The surface covered by this binder was mostly one helix at the C-terminal end of the target chain, along with a few loops beside it. The helix offered a run of leucines and alanines, a glutamate partway along and a tryptophan near its tip. The target was a methylated-DNA--protein-cysteine methyltransferase from Actinomycetota, and the binder was a 68-residue minibinder. The structures and binding effects described here may be plausible, but all were computed and none was measured.

Target sequence: MGEEWCGENGGMGWTMLDSPIGMFSVATDGGSVCGTRFGPVEGADTEPIDEMSRRAVAELRAYFAGELIDFGVPVTVPRGSEFERAVWREMTRIPYGETLTYGEVARRVGDPGAARAVGVACNRNPIPVIVPCHRIIGANGKLVGFGGGLPRKIQLLELEAAVALQRAWS

Starting binder sequence: SSGNYLFRVVLRNSEGRELVVTMDADLNVVARVDGEVRGRAVVDPAVPEEEYRLIWLRALLRLVRAYQ

In silico complex, binder last:
């Protein structure tokens, strides 16, 4: 059930939305989110047209507004090796406003020498933002890469740090 | 230093305590609670300028968590 391709069981569609990091696109299949992309997707709807896409867009808007800490939408990861899926699962366990290094994630997935491979898995994340690859950074806080470009990684991390700071001081 | 700030934020908690956090042009970070300095840091000038705000926010988050 969790490994089904987006669109096989109820129509797949892309919906795009404006965000502080530019146009952002989300793919839904009627039952779950199965993809996201930085930037527009050709043929994407400019407004959500069904319940799943409406929920996904609403949560993404709340996230970008600093109002959502944890995504509640169901997620179906459409592909990935056993290692990649393990990395993406560990990403989802990194709390909002926190980060881990590539080496720390490598240790958590049981392969402490695999920091470079963790970086490759991060770039292959099919559902960025909702599966939070931006929360994995280099040693000493260095930002070494990001599939959506370093400016977007900086913006996502700034958003989360600012919200976490306000919550810590409340 | 004093004068213009690269970044400044004012946060108020439920007790009415005011946190003011600044970064000046010399990359000095200062956190004040109700006007009193509670933490200081200096950002390494080798850091790319586009990352200054992120470094500032992350340093402050650590300071606030430690304050409590």
């Amino acid at each position: 059930m969790g490994e089904e391709w987006c669109g096989e069981n109820g129509g797949m569609g892309w919906t795009m939305l404006d965000s502080p990091i530019g146009m952002f696109s989300v793919a839904t299949d009627g039952g779950s989110v199965c993809g996201t992309r930085f930037g527009p997707v050709e043929g994407a709807d400019t407004e959500p047209i069904d319940e799943m896409s409406r929920r996904a867009v609403a949560e993404l808007r709340a996230y970008f507004a600093g109002e959502l800490i944890d995504f509640g939408v169901p997620v179906t990861v459409p592909r990935g090796s056993e290692f990649e899926r393990a990395v993406w699962r560990e990403m989802t366990r990194i709390p909002y406003g926190e980060t881990l290094t590539y080496g720390e994630v490598a240790r958590r997935v049981g392969d402490p020498g695999a920091a470079r491979a963790v970086g490759v898995a991060c770039n292959r994340n099919p559902i960025p933002v909702i599966v939070p690859c931006h929360r994995i950074i280099g040693a000493n806080g260095k930002l070494v890469g990001f599939g959506g470009g370093l400016p977007r990684k900086i913006q996502l991390l700034e958003l989360e740090a600012a919200v976490a700071l306000q919550r810590a001081w409340s | 230093s004093s004068g213009n700030y690269l970044f400044r934020v004012v946060l108020r908690n439920s007790e009415g305590r005011e946190l003011v956090v600044t970064m000046d042009a010399d990359l000095n970070v200062v956190a004040r609670v109700d006007g009193e300095v509670r933490g200081r840091a200096v950002v390494d000038p080798a850091v790319p300028e586009e990352e200054y705000r992120l470094i500032w926010l992350r340093a402050l988050l650590r300071l606030v968590r430690a304050y409590q």

In the starting model, the binder's helix lay along the target's, running from binder E51 against target L143 and I154 to binder V64 against target L165, A168 and W169. On the way, binder R53 formed a salt bridge with target E158. The binder's strands gathered L11, N13, L19 and V33 around target W169, which also made backbone hydrogen bonds with binder L11 and R17. Each round began from the best design so far, called the parent.

Round 1 tried L19->D on the binder's second strand, and predicted binding was reduced. The leucine had rested against target W169, whereas the aspartate found no lasting partner. Nearby, binder L11 lost its contact with target L165 and its backbone hydrogen bond to W169, and binder N13 came away from the tryptophan too. A short, charged side chain was probably a poor substitute for hydrocarbon beside that large ring.

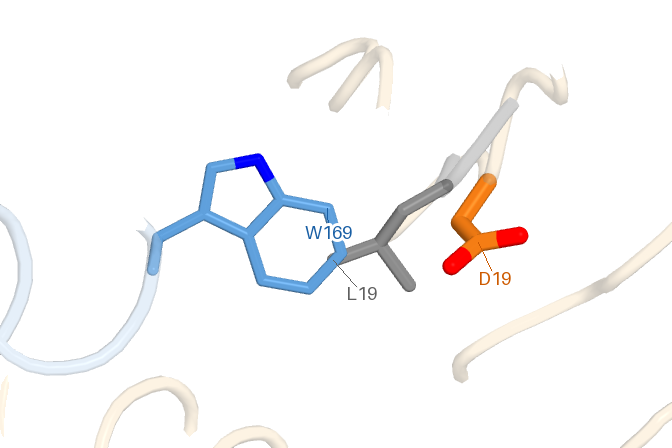
L19->D near target W169, with the old binder overlaid on the new pose, the old side chain in gray, the new one in orange and the target residue in blue. Throughout, dashed lines are the polar contacts of just the one model drawn; the description keeps to bonds found in a majority of the models.

In round 2, L60->F in the binder's helix ranked lower than the parent. Leucine had touched target L165, but phenylalanine sat against A161 and A162, and the binder shifted. New contacts appeared, including a backbone hydrogen bond from binder R12 to target Q166, while binder E51 lost target L143 and I154, and binder L54 lost target L157. The ring may have been too bulky for the original fit between the helices.

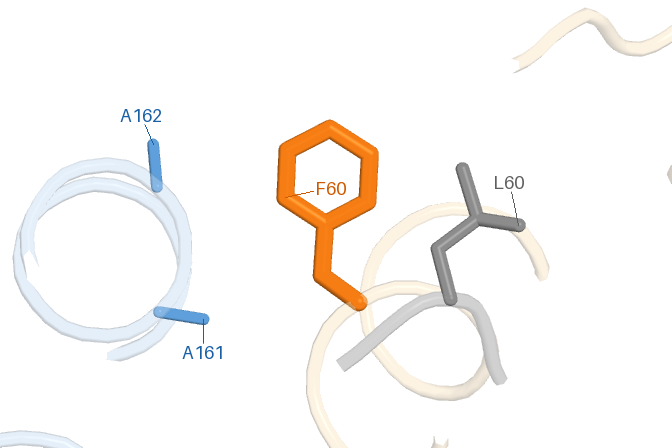
L60->F beside target A161 and A162, with the old binder overlaid on the new pose.

Round 3 combined V33->I on the third strand with R58->W in the helix, and the pair was predicted to be beneficial. Position 33 stayed against target W169. At position 58, a hydrogen bond to target T99 gave way to packing against I137 and L157. Covering those nonpolar side chains with a broad ring could be worth more than a hydrogen bond that competes with water, although this round alone could not separate the mutations. Both were carried forward.

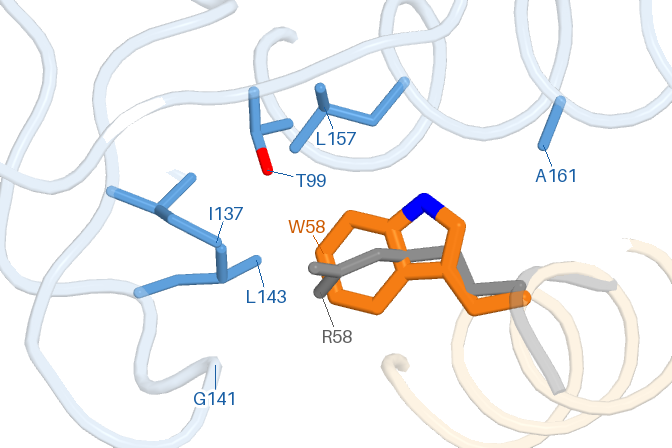
R58->W among target T99, I137, G141, L143, L157 and A161.

With L19->W in round 4, the design was expected to be a much weaker binder. The new tryptophan still reached target W169, but binder I33 and Y67 no longer did, and binder L57 lost target A162. One oversized residue seems to have crowded out the others that shared the target's ring.

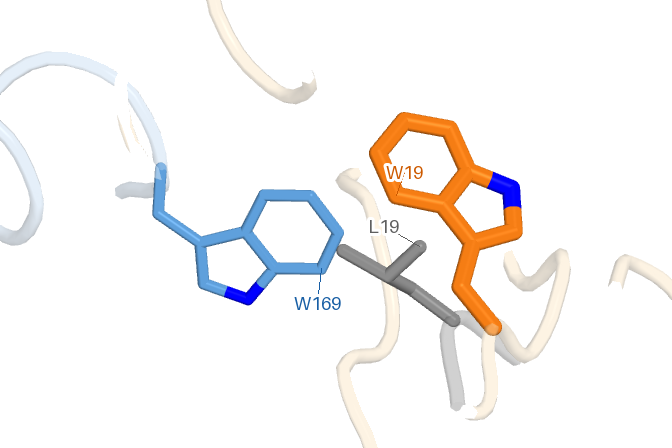
L19->W next to target W169, with the old binder overlaid on the new pose.

Round 5 placed I55->E in the binder's helix, and predicted binding improved. The isoleucine had made no consistent contact with the target, and the glutamate only grazed loop residue G141, so the contacts explain little. A polar residue may simply have suited this edge of the interface better than a hydrophobic one with no target partner. This variant became the parent.

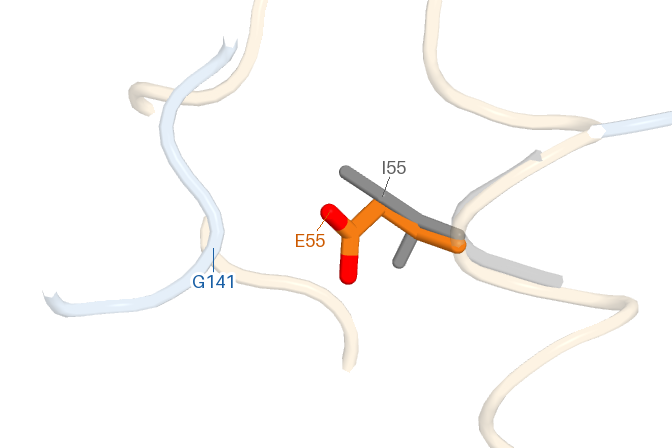
I55->E and target G141.

Round 6 returned to L60->F on the updated parent, where it was predicted to be strongly deleterious. This time the phenylalanine kept target L165 while adding A161 and A162, yet the binder moved again. Binder W58 gained a hydrogen bond to the backbone of target G141, among other new contacts, but binder E51 and L54 lost the same partners as in round 2. The repeat suggested that bulk here unseated the far end of the helix.

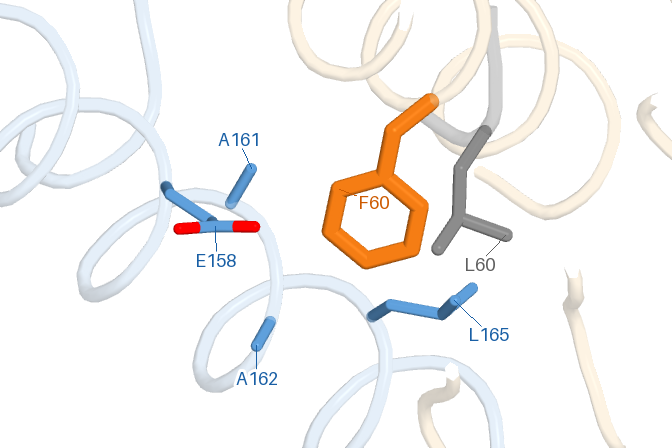
L60->F with target E158, A161, A162 and L165, the old binder overlaid on the new pose.

R12->I, on the first strand, left predicted binding essentially unchanged in round 7. Arginine and isoleucine each only brushed target W169. Since two such different residues performed alike, this side chain probably contributed little to the interface. The parent kept its arginine.

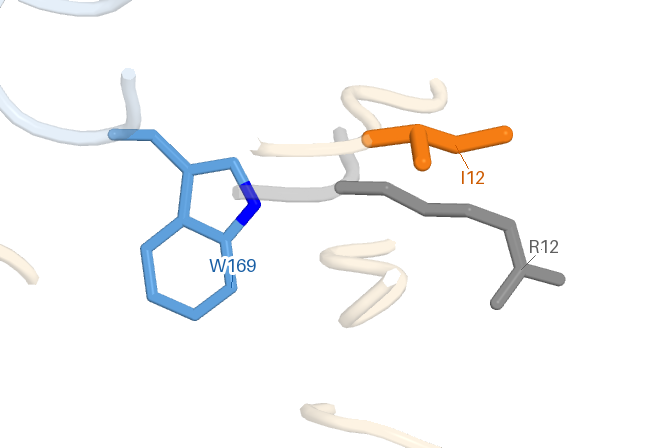
R12->I near target W169.

Round 8 moved one residue back with L11->V, which was expected to reduce affinity. Valine preserved the backbone hydrogen bond and the packing with target W169, but it did not reach L165. It is shorter than leucine and branches closer to the backbone, so it may have filled the space beside the target helix less well.

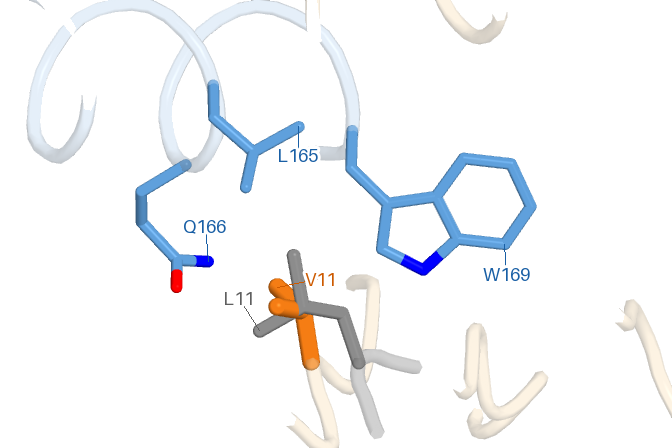
L11->V with target L165, Q166 and W169.

In round 9, L19->F ranked lower than the parent. Phenylalanine lay against target W169 as leucine had, and the contacts gave no clear reason for the drop. Together with the tryptophan result, it hinted that being hydrophobic was not enough here, and that leucine's size and shape fitted better than an aromatic ring.

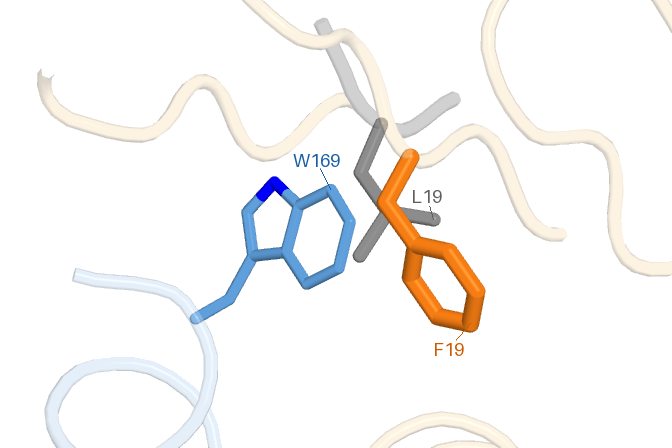
L19->F beside target W169.

Round 10 tested I33->R, and the mutation was predicted to be deleterious. Isoleucine had sat firmly against target W169, while arginine made only glancing contact. Arginine can stack on a tryptophan when the geometry allows, but this strand position appeared to prefer a compact, nonpolar side chain.

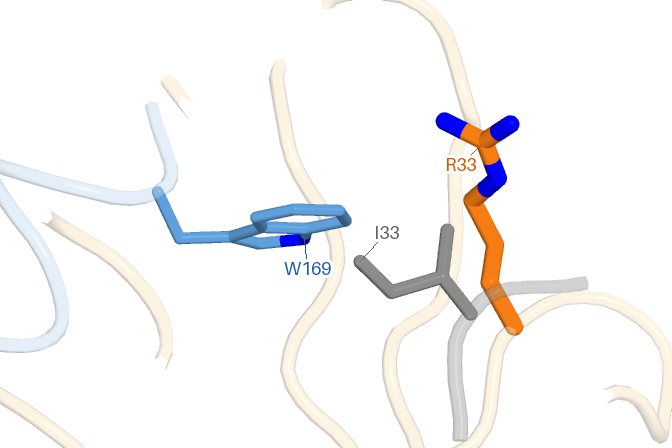
I33->R near target W169.

Round 11 removed a side chain with L60->G, and the result was expected to be a stronger binder. Glycine hardly reached target L165, and neighboring binder L61 lost its contact with that residue as well. Those losses do not explain a gain, and glycine usually destabilizes a helix. One reading that also fits both phenylalanine rounds is that space was tight here, and less bulk let the helices settle more comfortably. G60 passed into the new parent.

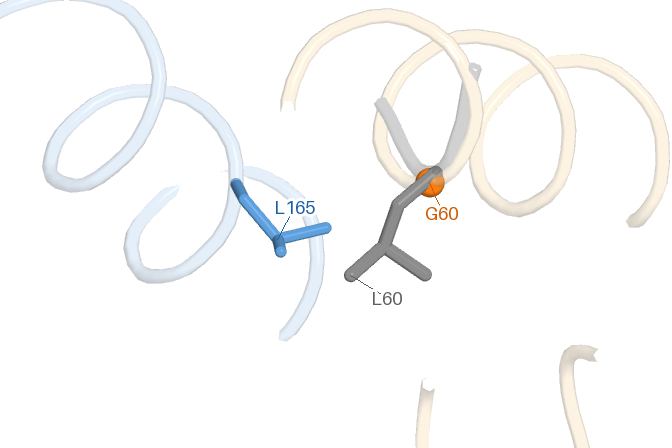
L60->G opposite target L165.

Round 12 paired N13->D on the first strand with E50->R in the helix, and together they were predicted to be neutral. Aspartate met target W169 and S170 just as asparagine had. Binder E50 had only skimmed target I154 and E158, whereas arginine lay against L150 and I154, and binder R17 picked up packing with target W169. The added contacts brought no net benefit, though opposing effects of the two mutations could not be excluded. Neither was kept.

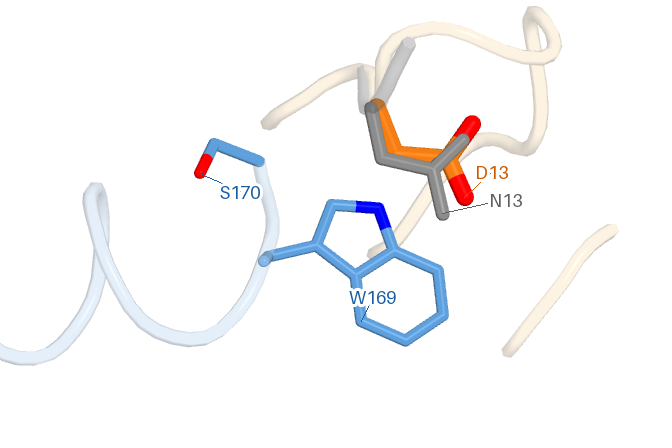
N13->D with target W169 and S170.

In round 13, L57->R in the binder's helix sharply reduced predicted binding. Leucine had occupied the middle of the interface, against target E158, A161 and A162. The arginine variant could not be placed reliably on the target, so there were no new contacts to interpret. Although a nearby glutamate might look inviting, the two alanines probably formed a close, nonpolar surface with no room for a long, charged side chain.

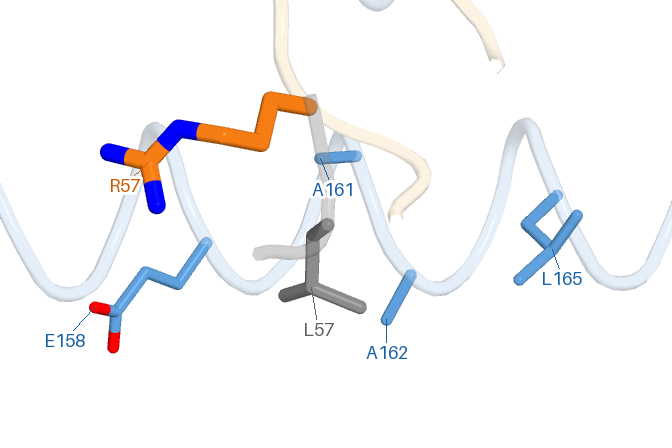
L57->R with target E158, A161, A162 and L165.

Round 14 shortened the binder's C-terminal residue with Q68->N, and the variant ranked about level with the parent. Glutamine's hydrogen bond to the backbone of target A168 disappeared, leaving asparagine in faint contact with A168 and W169. A bond at the end of a chain, where motion and water both compete with it, may have been worth little. Q68 stayed.

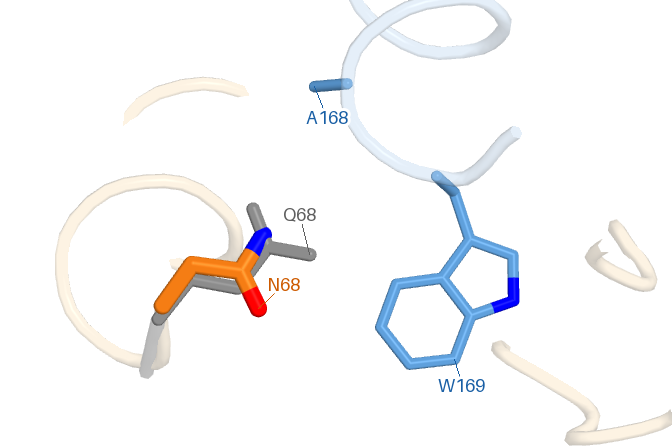
Q68->N near target A168 and W169.

I33->V restored the starting residue in round 15, with predicted binding about unchanged. Both branched side chains nestled against target W169, so isoleucine's extra carbon seemed dispensable. This pointed to R58->W as the likely source of the gain in round 3, though the parent had changed since then. The isoleucine was retained.

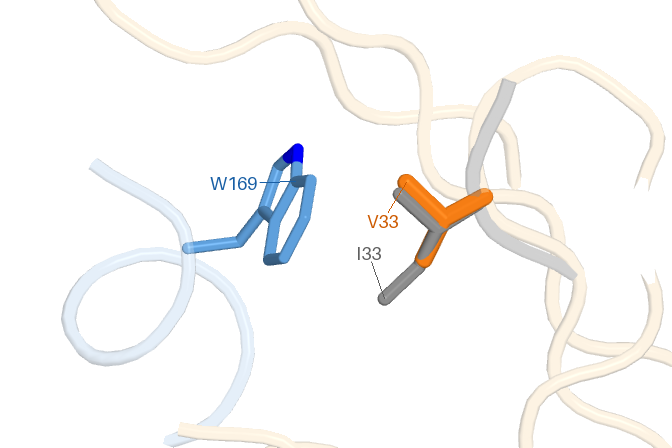
I33->V beside target W169.

Round 16 introduced L11->H, which was predicted to be neutral. In this parent, the leucine touched target L165, Q166 and W169. Histidine gave up L165 but held the other two, along with the backbone hydrogen bond to W169. Losing L165 was therefore unlikely to be the whole explanation for valine's earlier result. Histidine's greater reach may have helped, or the G60 parent may have been more tolerant. Leucine remained in place.

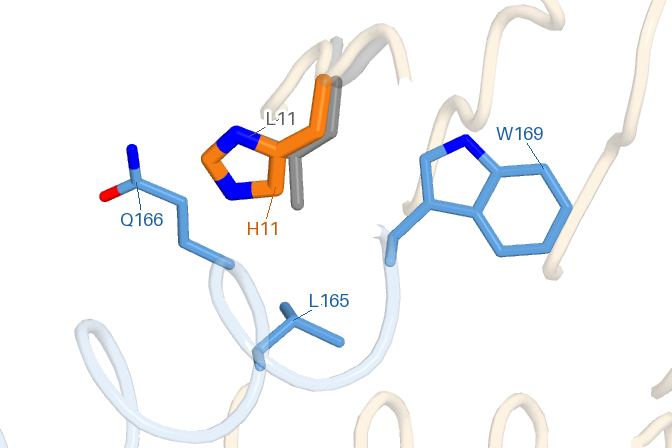
L11->H with target L165, Q166 and W169.

In round 17, R17->V on the second strand was expected to leave affinity much the same. The backbone hydrogen bond to target W169 survived, and valine added some packing against that residue. A main-chain interaction can outlast a change of side chain, which probably accounted for the tolerance. The mutation was not adopted.

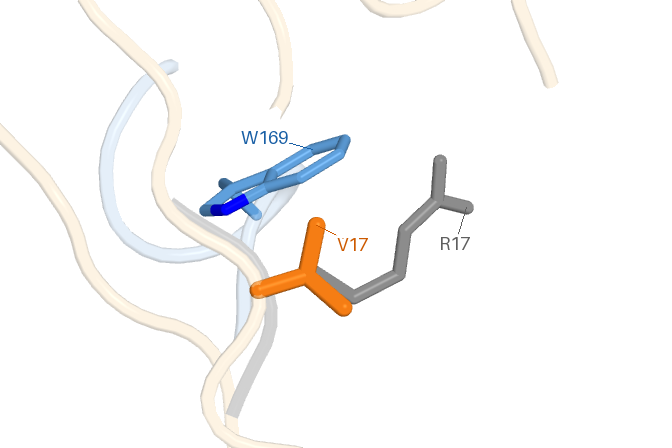
R17->V next to target W169.

Round 18 tried L19->R, and the variant ranked far lower than the parent. Arginine lost leucine's hold on target W169 and formed no stable contact in its place. The binder changed position, separating its E51 from target L143 and breaking the hydrogen bond between its Q68 and target A168. As with aspartate, a charge at this position appeared to disturb the interface beyond the mutated residue.

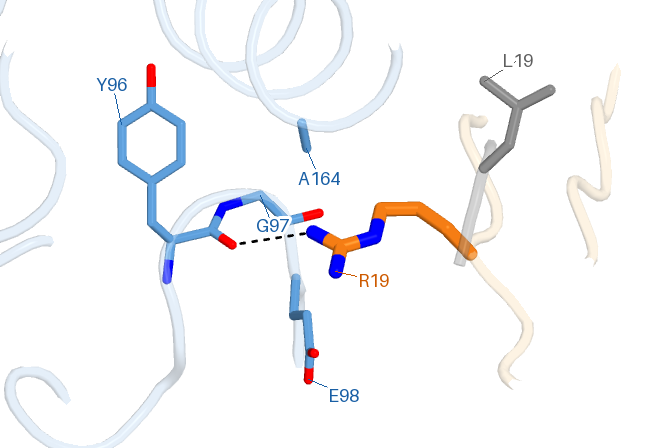
L19->R with target Y96, G97, E98 and A164, the old binder overlaid on the new pose.

The best design overall was the one from round 11, carrying V33->I, I55->E, R58->W and L60->G. It ranked far higher than the start, and its interface was predicted with confidence.

Final binder sequence: SSGNYLFRVVLRNSEGRELVVTMDADLNVVARIDGEVRGRAVVDPAVPEEEYRLEWLWAGLRLVRAYQ

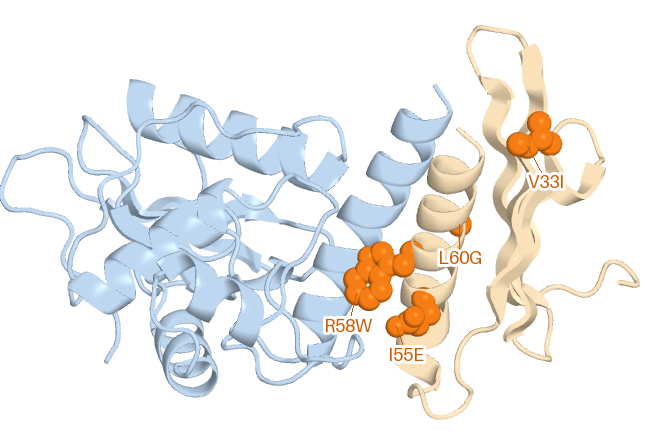
The whole final complex, with the target in pale blue, the binder in pale orange and the side chains that differ from the start as orange spheres.

For this target, the predictions favored a snug, largely nonpolar enclosure around its W169. On the binder, that meant leucine at position 19, valine or isoleucine at 33, and leucine or histidine at 11, supported by N13, Y67 and backbone hydrogen bonds from positions 11 and 17. Along the helix, they favored binder L57 over target A161 and A162, and binder W58 against target I137 and L157, with glutamate at the peripheral position 55 and minimal bulk at 60. Binder E51, L54, L61 and V64, and the salt bridge from R53 to target E158, completed the modelled interface but were never varied. The predictions argued against charged or aromatic residues at binder position 19, arginine at 33 or 57, valine at 11 and phenylalanine at 60.